The target is a 4'-phosphopantetheinyl transferase superfamily protein from Brevibacterium antiquum.

Target sequence: MLNAADQPILTGAAREPLWSQGFLGSITHSRGWCKVAVAQEGVLDYLGIDVEVAALIPENVARTIHSPDELRNAADQVQLADLTSVVIFSAKESVFKAYFQATTIKLAFSQIHMTLDGDGSFWASLAHSDLPSRFSSIAGAWTISEGYVMTAAFQLKS

Starting nanobody (both chains are numbered sequentially): QVQLVESGGGLVQAGGSLRLSCAASGYLSRFSSVGWYRQAPGKERELVAGIFISDGRTYYADSVKGRFTISRDNAKNTVYLQMNSLKPEDTAVYYCAALEKGSLLLLYWGQGTQVTVSS

This is the structural model for those sequences.
């Protein structure tokens, strides 16, 4: 499984990213960096990734990202507790990206309920009236490294 | 390498129960989470239940809440899915998958075990 920055991306005639046959990919940008992760198509049906600067989010902005219950439940899981909100933000971005290409549904932050674990995993439940039930949850991973939060949301290949 | 082996599937009548096992060839503590997935004939795979290895918190898809219970036995390096009040729509191949601790995308999964619920 590759999770590498600076992988080349070919574009097709319609200017969409071209993945090598048998691969699924996701693209993220943060602060002048472009990160790409790919998975062999036979491994995952859905993949979303996100990278954020590991920085404190002001409380008034954080309230648009997560509920008080989400923050309270996650705060004991992120060792640098000041980074809890940016981890939740990035994880929700990954979840949105994982399902958006298949569903075209623009999920609001309040429609994604995030549960983090301290060892770098998460689970998200999704509430939207137009979502098929198979898209009602997704598992993922998070990490903080070298001043960045990185997250991935994934669903196993059928 | 790590191997996950599912077992415990079979044929059961509606309203019945089964317990699935996911045996790991190594310590469960190397994983951050383990999840159960299922794939019904003609349908896409879906996440059914999961457990965070560090503290044992569990999560469930709405379709199985109250009927299924995920648990673990660290001494046996095994994760279980207790399935009660089974319905014909629970018929599927069930797979476990585990995420390597500290990894974004290093996933392991097994070959699956068939559950068939007759009406």
């Amino acid at each position: 499984m590759l999770n590498a920055a600076d992988q080349p991306i070919l574009t097709g005639a319609a200017r969409e990213p071209l993945w090598s046959q048998g691969f699924l990919g996701s693209i993220t940008h943060s602060r002048g960096w472009c990160k790409v992760a790919v998975a062999q198509e036979g491994v995952l049906d859905y993949l979303g990734i996100d990278v954020e600067v590991a920085a404190l989010i002001p409380e008034n902005v954080a309230r648009t990202i997560h509920s008080p219950d989400e923050l309270r439940n996650a705060a004991d899981q992120v060792q640098l507790a000041d980074l809890t909100s940016v981890v939740i933000f990035s994880a929700k971005e990954s979840v949105f990206k994982a399902y958006f290409q298949a569903t075209t549904i623009k999920l609001a932050f309040s429609q994604i309920h995030m549960t983090l674990d301290g060892d770098g995993s998460f689970w998200a439940s999704l509430a939207h009236s137009d979502l098929p039930s198979r898209f009602s949850s997704i598992a993922g991973a998070w990490t903080i490294s070298e001043g960045y939060v990185m997250t991935a949301a994934f669903q196993l290949k059928s | 390498q790590v191997q996950l082996v599912e077992s415990g599937g079979g044929l059961v009548q509606a309203g019945g129960s089964l317990r699935l096992s996911c045996a790991a060839s190594g310590y469960l503590s190397r994983f951050s989470s383990v999840g159960w997935y299922r794939q019904a004939p003609g349908k896409e795979r879906e996440l059914v239940a999961g457990i965070f290895i560090s503290d044992g918190r569990t999560y469930y898809a709405d379709s199985v809440k109250g009927r299924f219970t995920i648990s673990r036995d660290n001494a046996k390096n095994t994760v279980y899915l207790q399935m009660n009040s089974l319905k014909p729509e629970d018929t599927a191949v069930y797979y476990c998958a585990a995420l390597e601790k500290g990894s974004l995308l290093l996933l392991y999964w097994g070959q699956g075990t068939q559950v068939t619920v007759s009406s």

Every structure and binding outcome described here comes from a prediction model, not from experiment.

## Candidate 1: L104F

L104F, in the binder's CDR3, is expected to enhance affinity. The leucine lies against target A141, W142, T143, M150 and T151, and phenylalanine keeps all of these while reaching A152 as well. The broader ring probably covers this largely nonpolar patch more completely.

Elsewhere, binder S32 and S33 gain hydrogen bonds to target S121, while binder L99 loses target F154 and binder L105 loses target L47. The benefit may therefore include some resettling of the interface. This candidate becomes the incumbent.

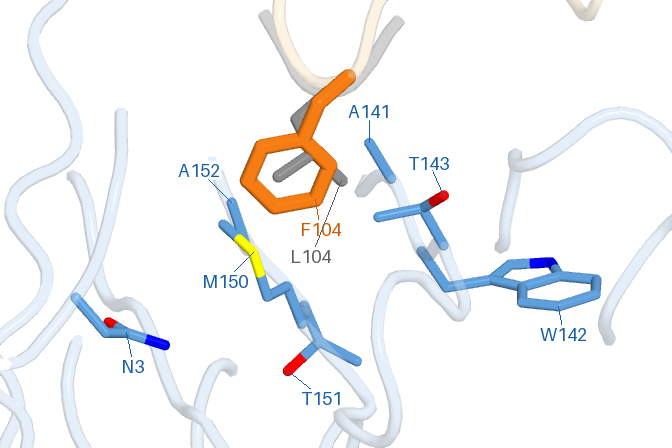
L104F beside target A141, W142, T143, M150, T151 and A152, with the old side chain in gray, the new one in orange and target residues in blue. Here and below, any dashes link polar atoms that lie close in one sampled model; the text follows the consensus of the predictions, so the two can differ.

## Candidate 2: F104V

With F104V, predicted affinity falls sharply. Valine still meets target A141, W142, T143 and M150, but not T151 or A152, so it seems too short to fill the site. Binder L105 also loses target F154, and binder Y59 loses its hydrogen bond and packing with target S137. New contacts from binder L99 to target F154 and binder L107 to target L156 do not compensate. F104 stays.

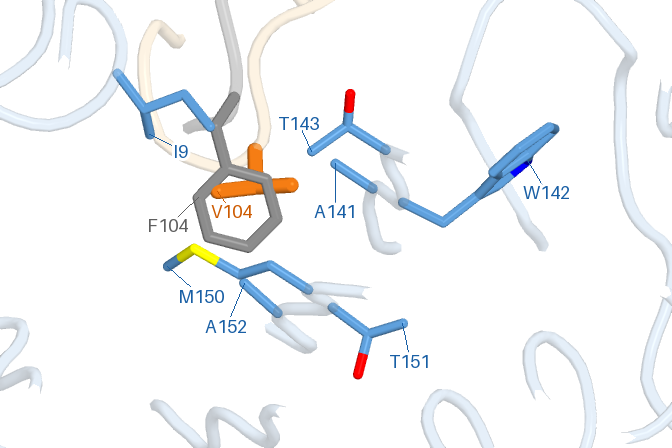
F104V with target A141, W142, T143, M150, T151 and A152.

## Candidate 3: R57H

R57H, in CDR2, is predicted to be strongly deleterious. In the incumbent, the arginine donates a hydrogen bond to the backbone of target L116, whereas histidine only grazes target T115. Shorter and mostly uncharged, histidine probably cannot deliver a donor to the same spot. A framework contact between binder Y37 and target Q155 also disappears, and the arginine is retained.

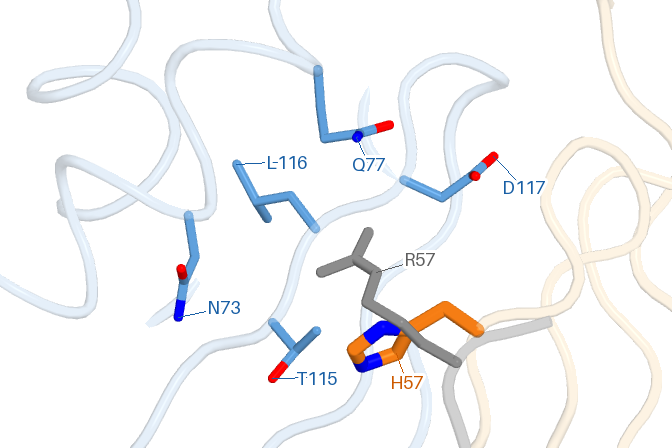
R57H with target N73, Q77, T115, L116 and D117.

## Candidate 4: F104Y

The predicted effect of F104Y is negative. Tyrosine keeps target M150, T151 and A152 and adds a hydrogen bond to the T151 backbone, but it gives up A141, W142 and T143. Accommodating the hydroxyl may pull the ring away from that side of the patch, and the new bond does not appear to repay the lost packing. The incumbent keeps its phenylalanine.

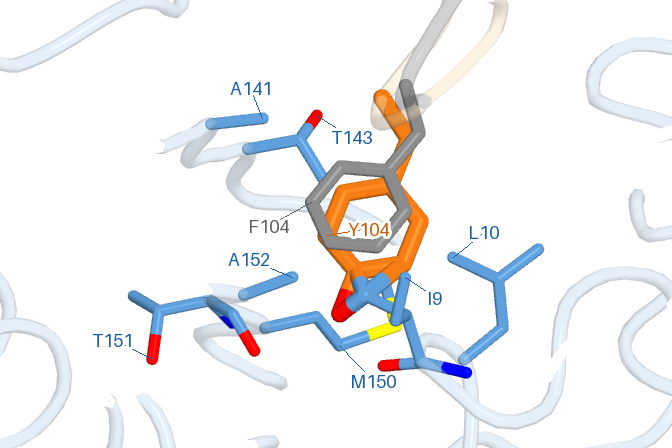
F104Y among target A141, T143, M150, T151 and A152.

## Candidate 5: V34P

V34P, in CDR1, is expected to reduce affinity greatly. Neither residue has a lasting contact with the target, so the effect is presumably indirect. Proline removes a backbone NH and restricts the chain right beside binder S32 and S33, both of which lose their hydrogen bonds to target S121. Binder F52 also loses target L116. The valine, which stays, seems to support the residues that do make contact.

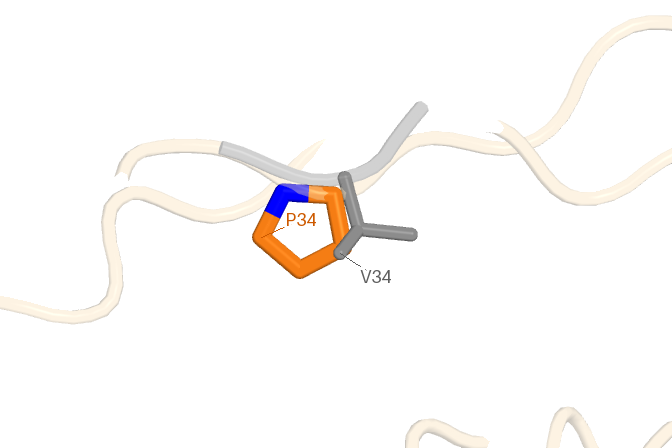
V34P, with no target residue near enough to be drawn.

## Candidate 6: S54A

S54A, in CDR2, is predicted to be neutral. Serine and alanine alike only brush target D117 and D119, so the hydroxyl seems to contribute little in this incumbent. Binder E44 loses its packing against target R134 without evident cost. The edit is not carried forward.

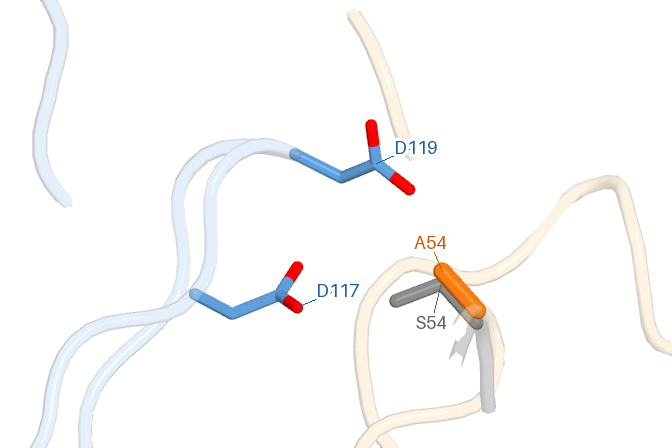
S54A next to target D117 and D119.

## Candidate 7: S54G

S54G also leaves predicted affinity essentially unchanged. Glycine retains only a glancing contact with target D119. Together with the alanine result, this suggests that the side chain here carries little of the interface, although larger residues are untested. The incumbent keeps S54.

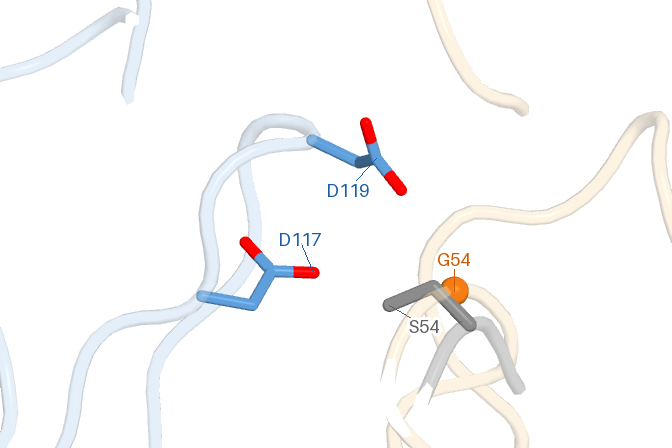
S54G next to target D117 and D119.

## Candidate 8: S33W

For S33W, in CDR1, the predicted effect is strongly negative. The incumbent's serine hydrogen-bonds to target S121. With tryptophan, the binder cannot be placed on the target with confidence, so there are no new contacts to interpret. A plausible reading is that the indole is too bulky for a spot where a small hydroxyl fits. S33 is kept.

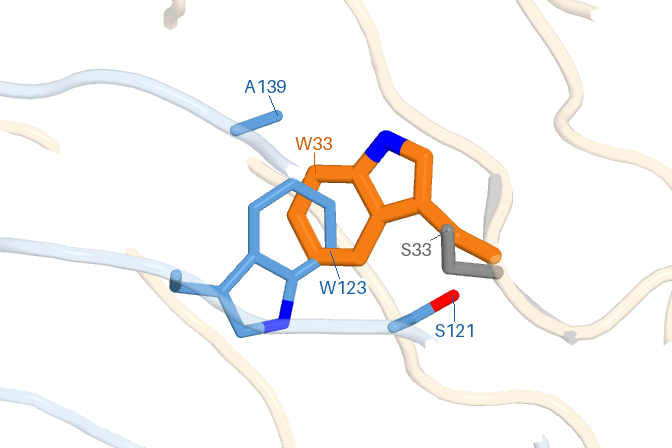
S33W laid onto the earlier design's pose, with target S121, W123 and A139.

## Candidate 9: F52T

Predicted affinity drops steeply with F52T, in CDR2. The phenylalanine spans target T115, L116, D117, S121, F122 and W123, and the threonine variant has no reliable binding mode. A short, partly polar side chain probably cannot replace the ring's broad contact surface, so the edit is dropped.

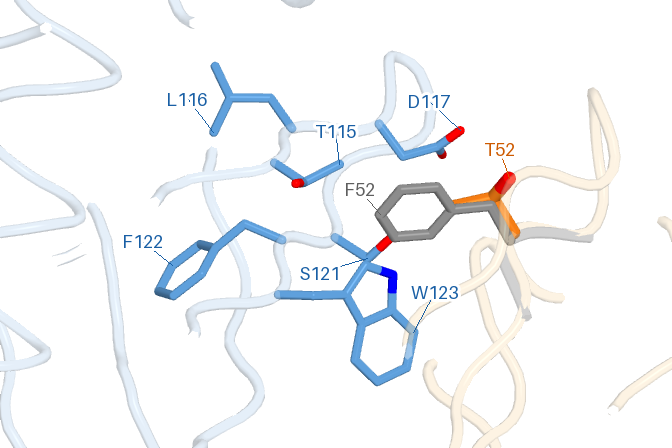
F52T with target T115, L116, D117, S121, F122 and W123.

## Candidate 10: F52K

F52K is likewise predicted to be highly deleterious, and again the model finds no convincing placement for the binder. Lysine has length and could in principle pair with target D117, but it lacks a flat hydrophobic face and is costly to bury. Both substitutions point to F52 as a packing anchor, and it stays.

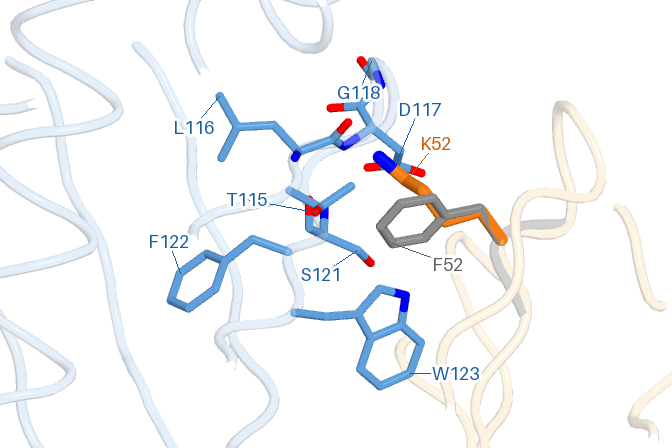
F52K laid onto the earlier design's pose, with target T115, L116, D117, S121, F122 and W123.

## Candidate 11: L105Y

L105Y, in CDR3, is expected to reduce affinity substantially. Leucine rests on target A152 and F154. Tyrosine leaves both for target L2 and A4 at the N-terminus, where it also forms a backbone-to-backbone hydrogen bond with L2. Binder Y59 loses its packing against target S137 too. The larger residue may not fit the leucine's site, and a possibly mobile chain end looks like a poor substitute. L105 remains.

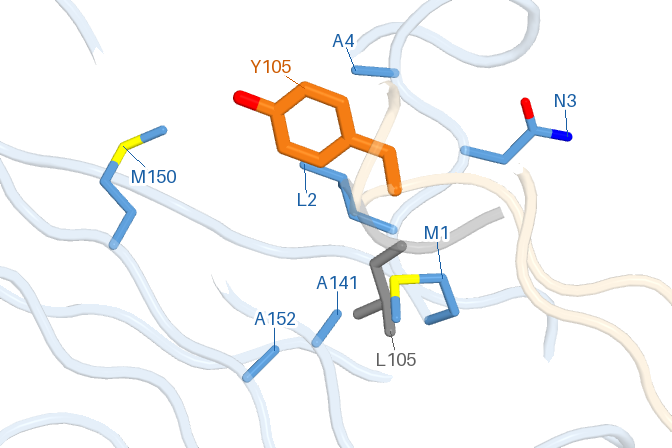
L105Y with target M1, L2, N3, A4, A141, M150 and A152.

## Candidate 12: L106K

L106K, the next position along CDR3, is predicted to be beneficial. Neither leucine nor lysine touches the target consistently, and the contacts do not explain the gain. Lysine may simply suit a solvent-facing position better, but that is conjecture. The candidate becomes the incumbent, carrying L104F/L106K.

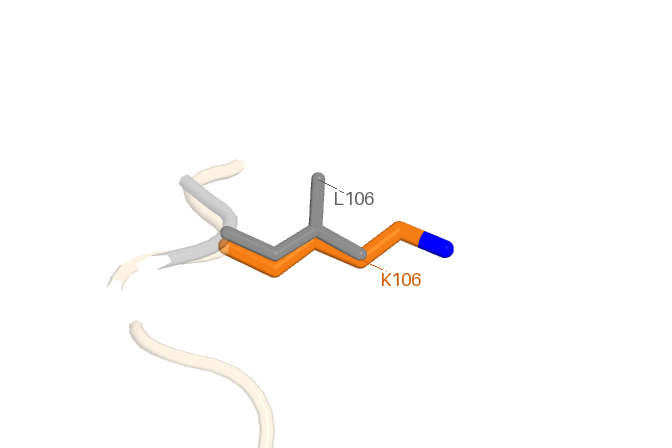
L106K, with no target residue within drawing range.

## Candidate 13: Y59F

Predicted affinity rises with Y59F, in CDR2. In the current incumbent, the tyrosine packs against target W123 alone, while phenylalanine extends to A124, S125 and S137. Removing the hydroxyl may let the ring settle closer to this surface.

Hydrogen bonds also appear from the backbone of binder L47 to target S137, from binder S54 to target D119, and from binder R57 to the backbone of target N73. These may share in the gain. Y59F joins the earlier edits in the new incumbent.

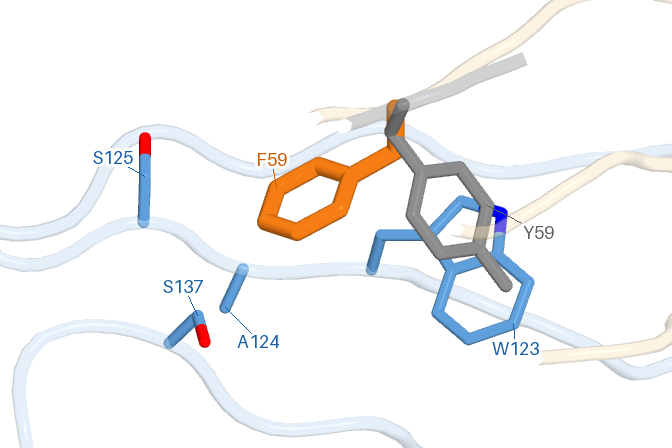
Y59F against target W123, A124, S125 and S137.

## Candidate 14: S32P

S32P, in CDR1, has a large negative predicted effect. Proline keeps the contact with target D119 but cannot reproduce the serine's hydrogen bond to target S121. Binder S33 loses its bond to S121 as well, and binder R57 loses its bond to the target N73 backbone.

Binder K101 shifts from target D119 to G120 and the W142 backbone, and binder L105 picks up target A141, but these changes do not offset the losses. Both the missing hydroxyl and the constrained backbone could be responsible. S32 is retained.

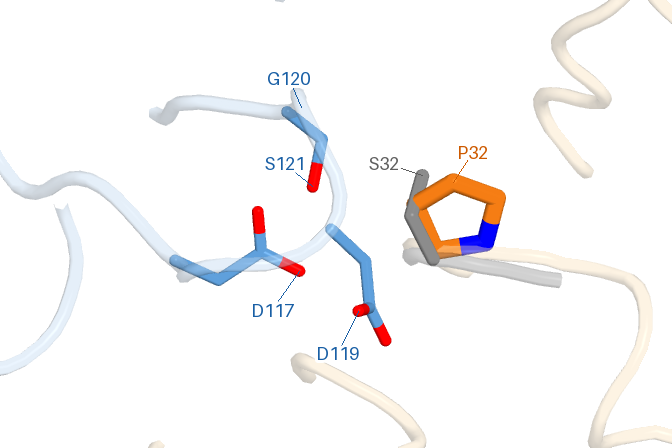
S32P with target D117, D119, G120 and S121.

## Candidate 15: S32T

S32T is predicted to be roughly neutral. Threonine preserves the hydrogen bond to target S121, packs against D119 and S121, and adds hydrogen bonds to D117 and the D119 backbone. Binder R57 gains a bond to target Q77.

Against this, hydrogen bonds are lost from binder S33 to target S121, binder S54 to target D119, and binder R57 to the target N73 backbone. The polar network seems to be rearranged rather than strengthened, and the incumbent stands.

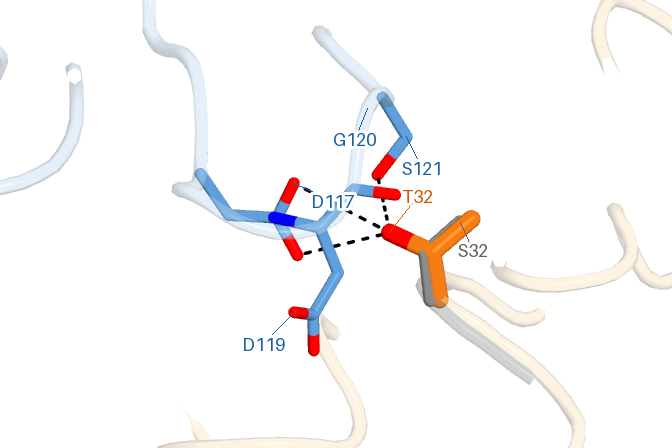
S32T with target D117, D119, G120 and S121.

## The final design

The best design overall is Y59F/L104F/L106K, whose predicted affinity is far above that of the starting nanobody and whose interface is modelled with confidence.

Final sequence: QVQLVESGGGLVQAGGSLRLSCAASGYLSRFSSVGWYRQAPGKERELVAGIFISDGRTFYADSVKGRFTISRDNAKNTVYLQMNSLKPEDTAVYYCAALEKGSFLKLYWGQGTQVTVSS

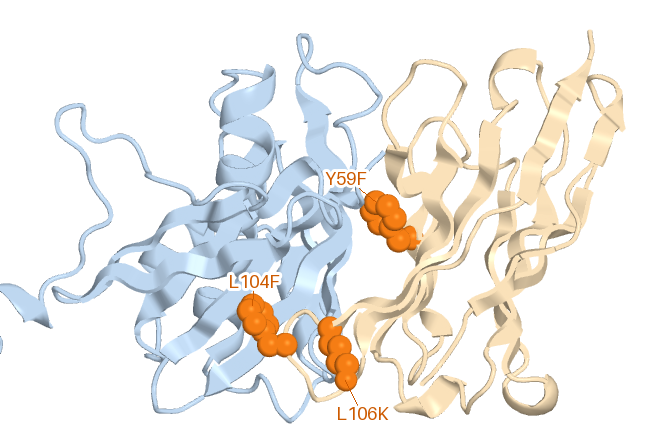
The whole final complex, with the target in pale blue, the binder in pale orange and the side chains that differ from the start as orange spheres.

## What the target wants

The predictions favor well-fitted hydrophobic side chains against the target's strands. Binder F52 covers target T115 to D117 and S121 to W123, binder F59 covers W123 to S125 and S137, and binder F104 covers A141 to T143 and M150 to A152. Phenylalanine is preferred to tyrosine at both 59 and 104, and to leucine or valine at 104. Binder 105 does better as leucine, against target A152 and F154, than as tyrosine.

Beside this packing, the model favors polar residues of the right size: serine or threonine at binder 32 and serine at 33, facing target S121, and arginine at 57, reaching the target L116 backbone. Position 54 tolerates alanine or glycine, at least before Y59F, and 106 prefers lysine to leucine despite making no steady contact.

The framework also takes part, although no edit tests it. Binder Y37, Q39 and R45 meet the target's C-terminal residues, binder E44 forms a salt bridge with target R134, and binder L47 lies against target W123, I138 and A139.

The predictions argue against proline at binder 32 or 34, tryptophan at 33, threonine or lysine at 52, and histidine at 57. They also caution against accepting a new hydrogen bond at the cost of established hydrophobic packing, as happens with tyrosine at 104 and 105.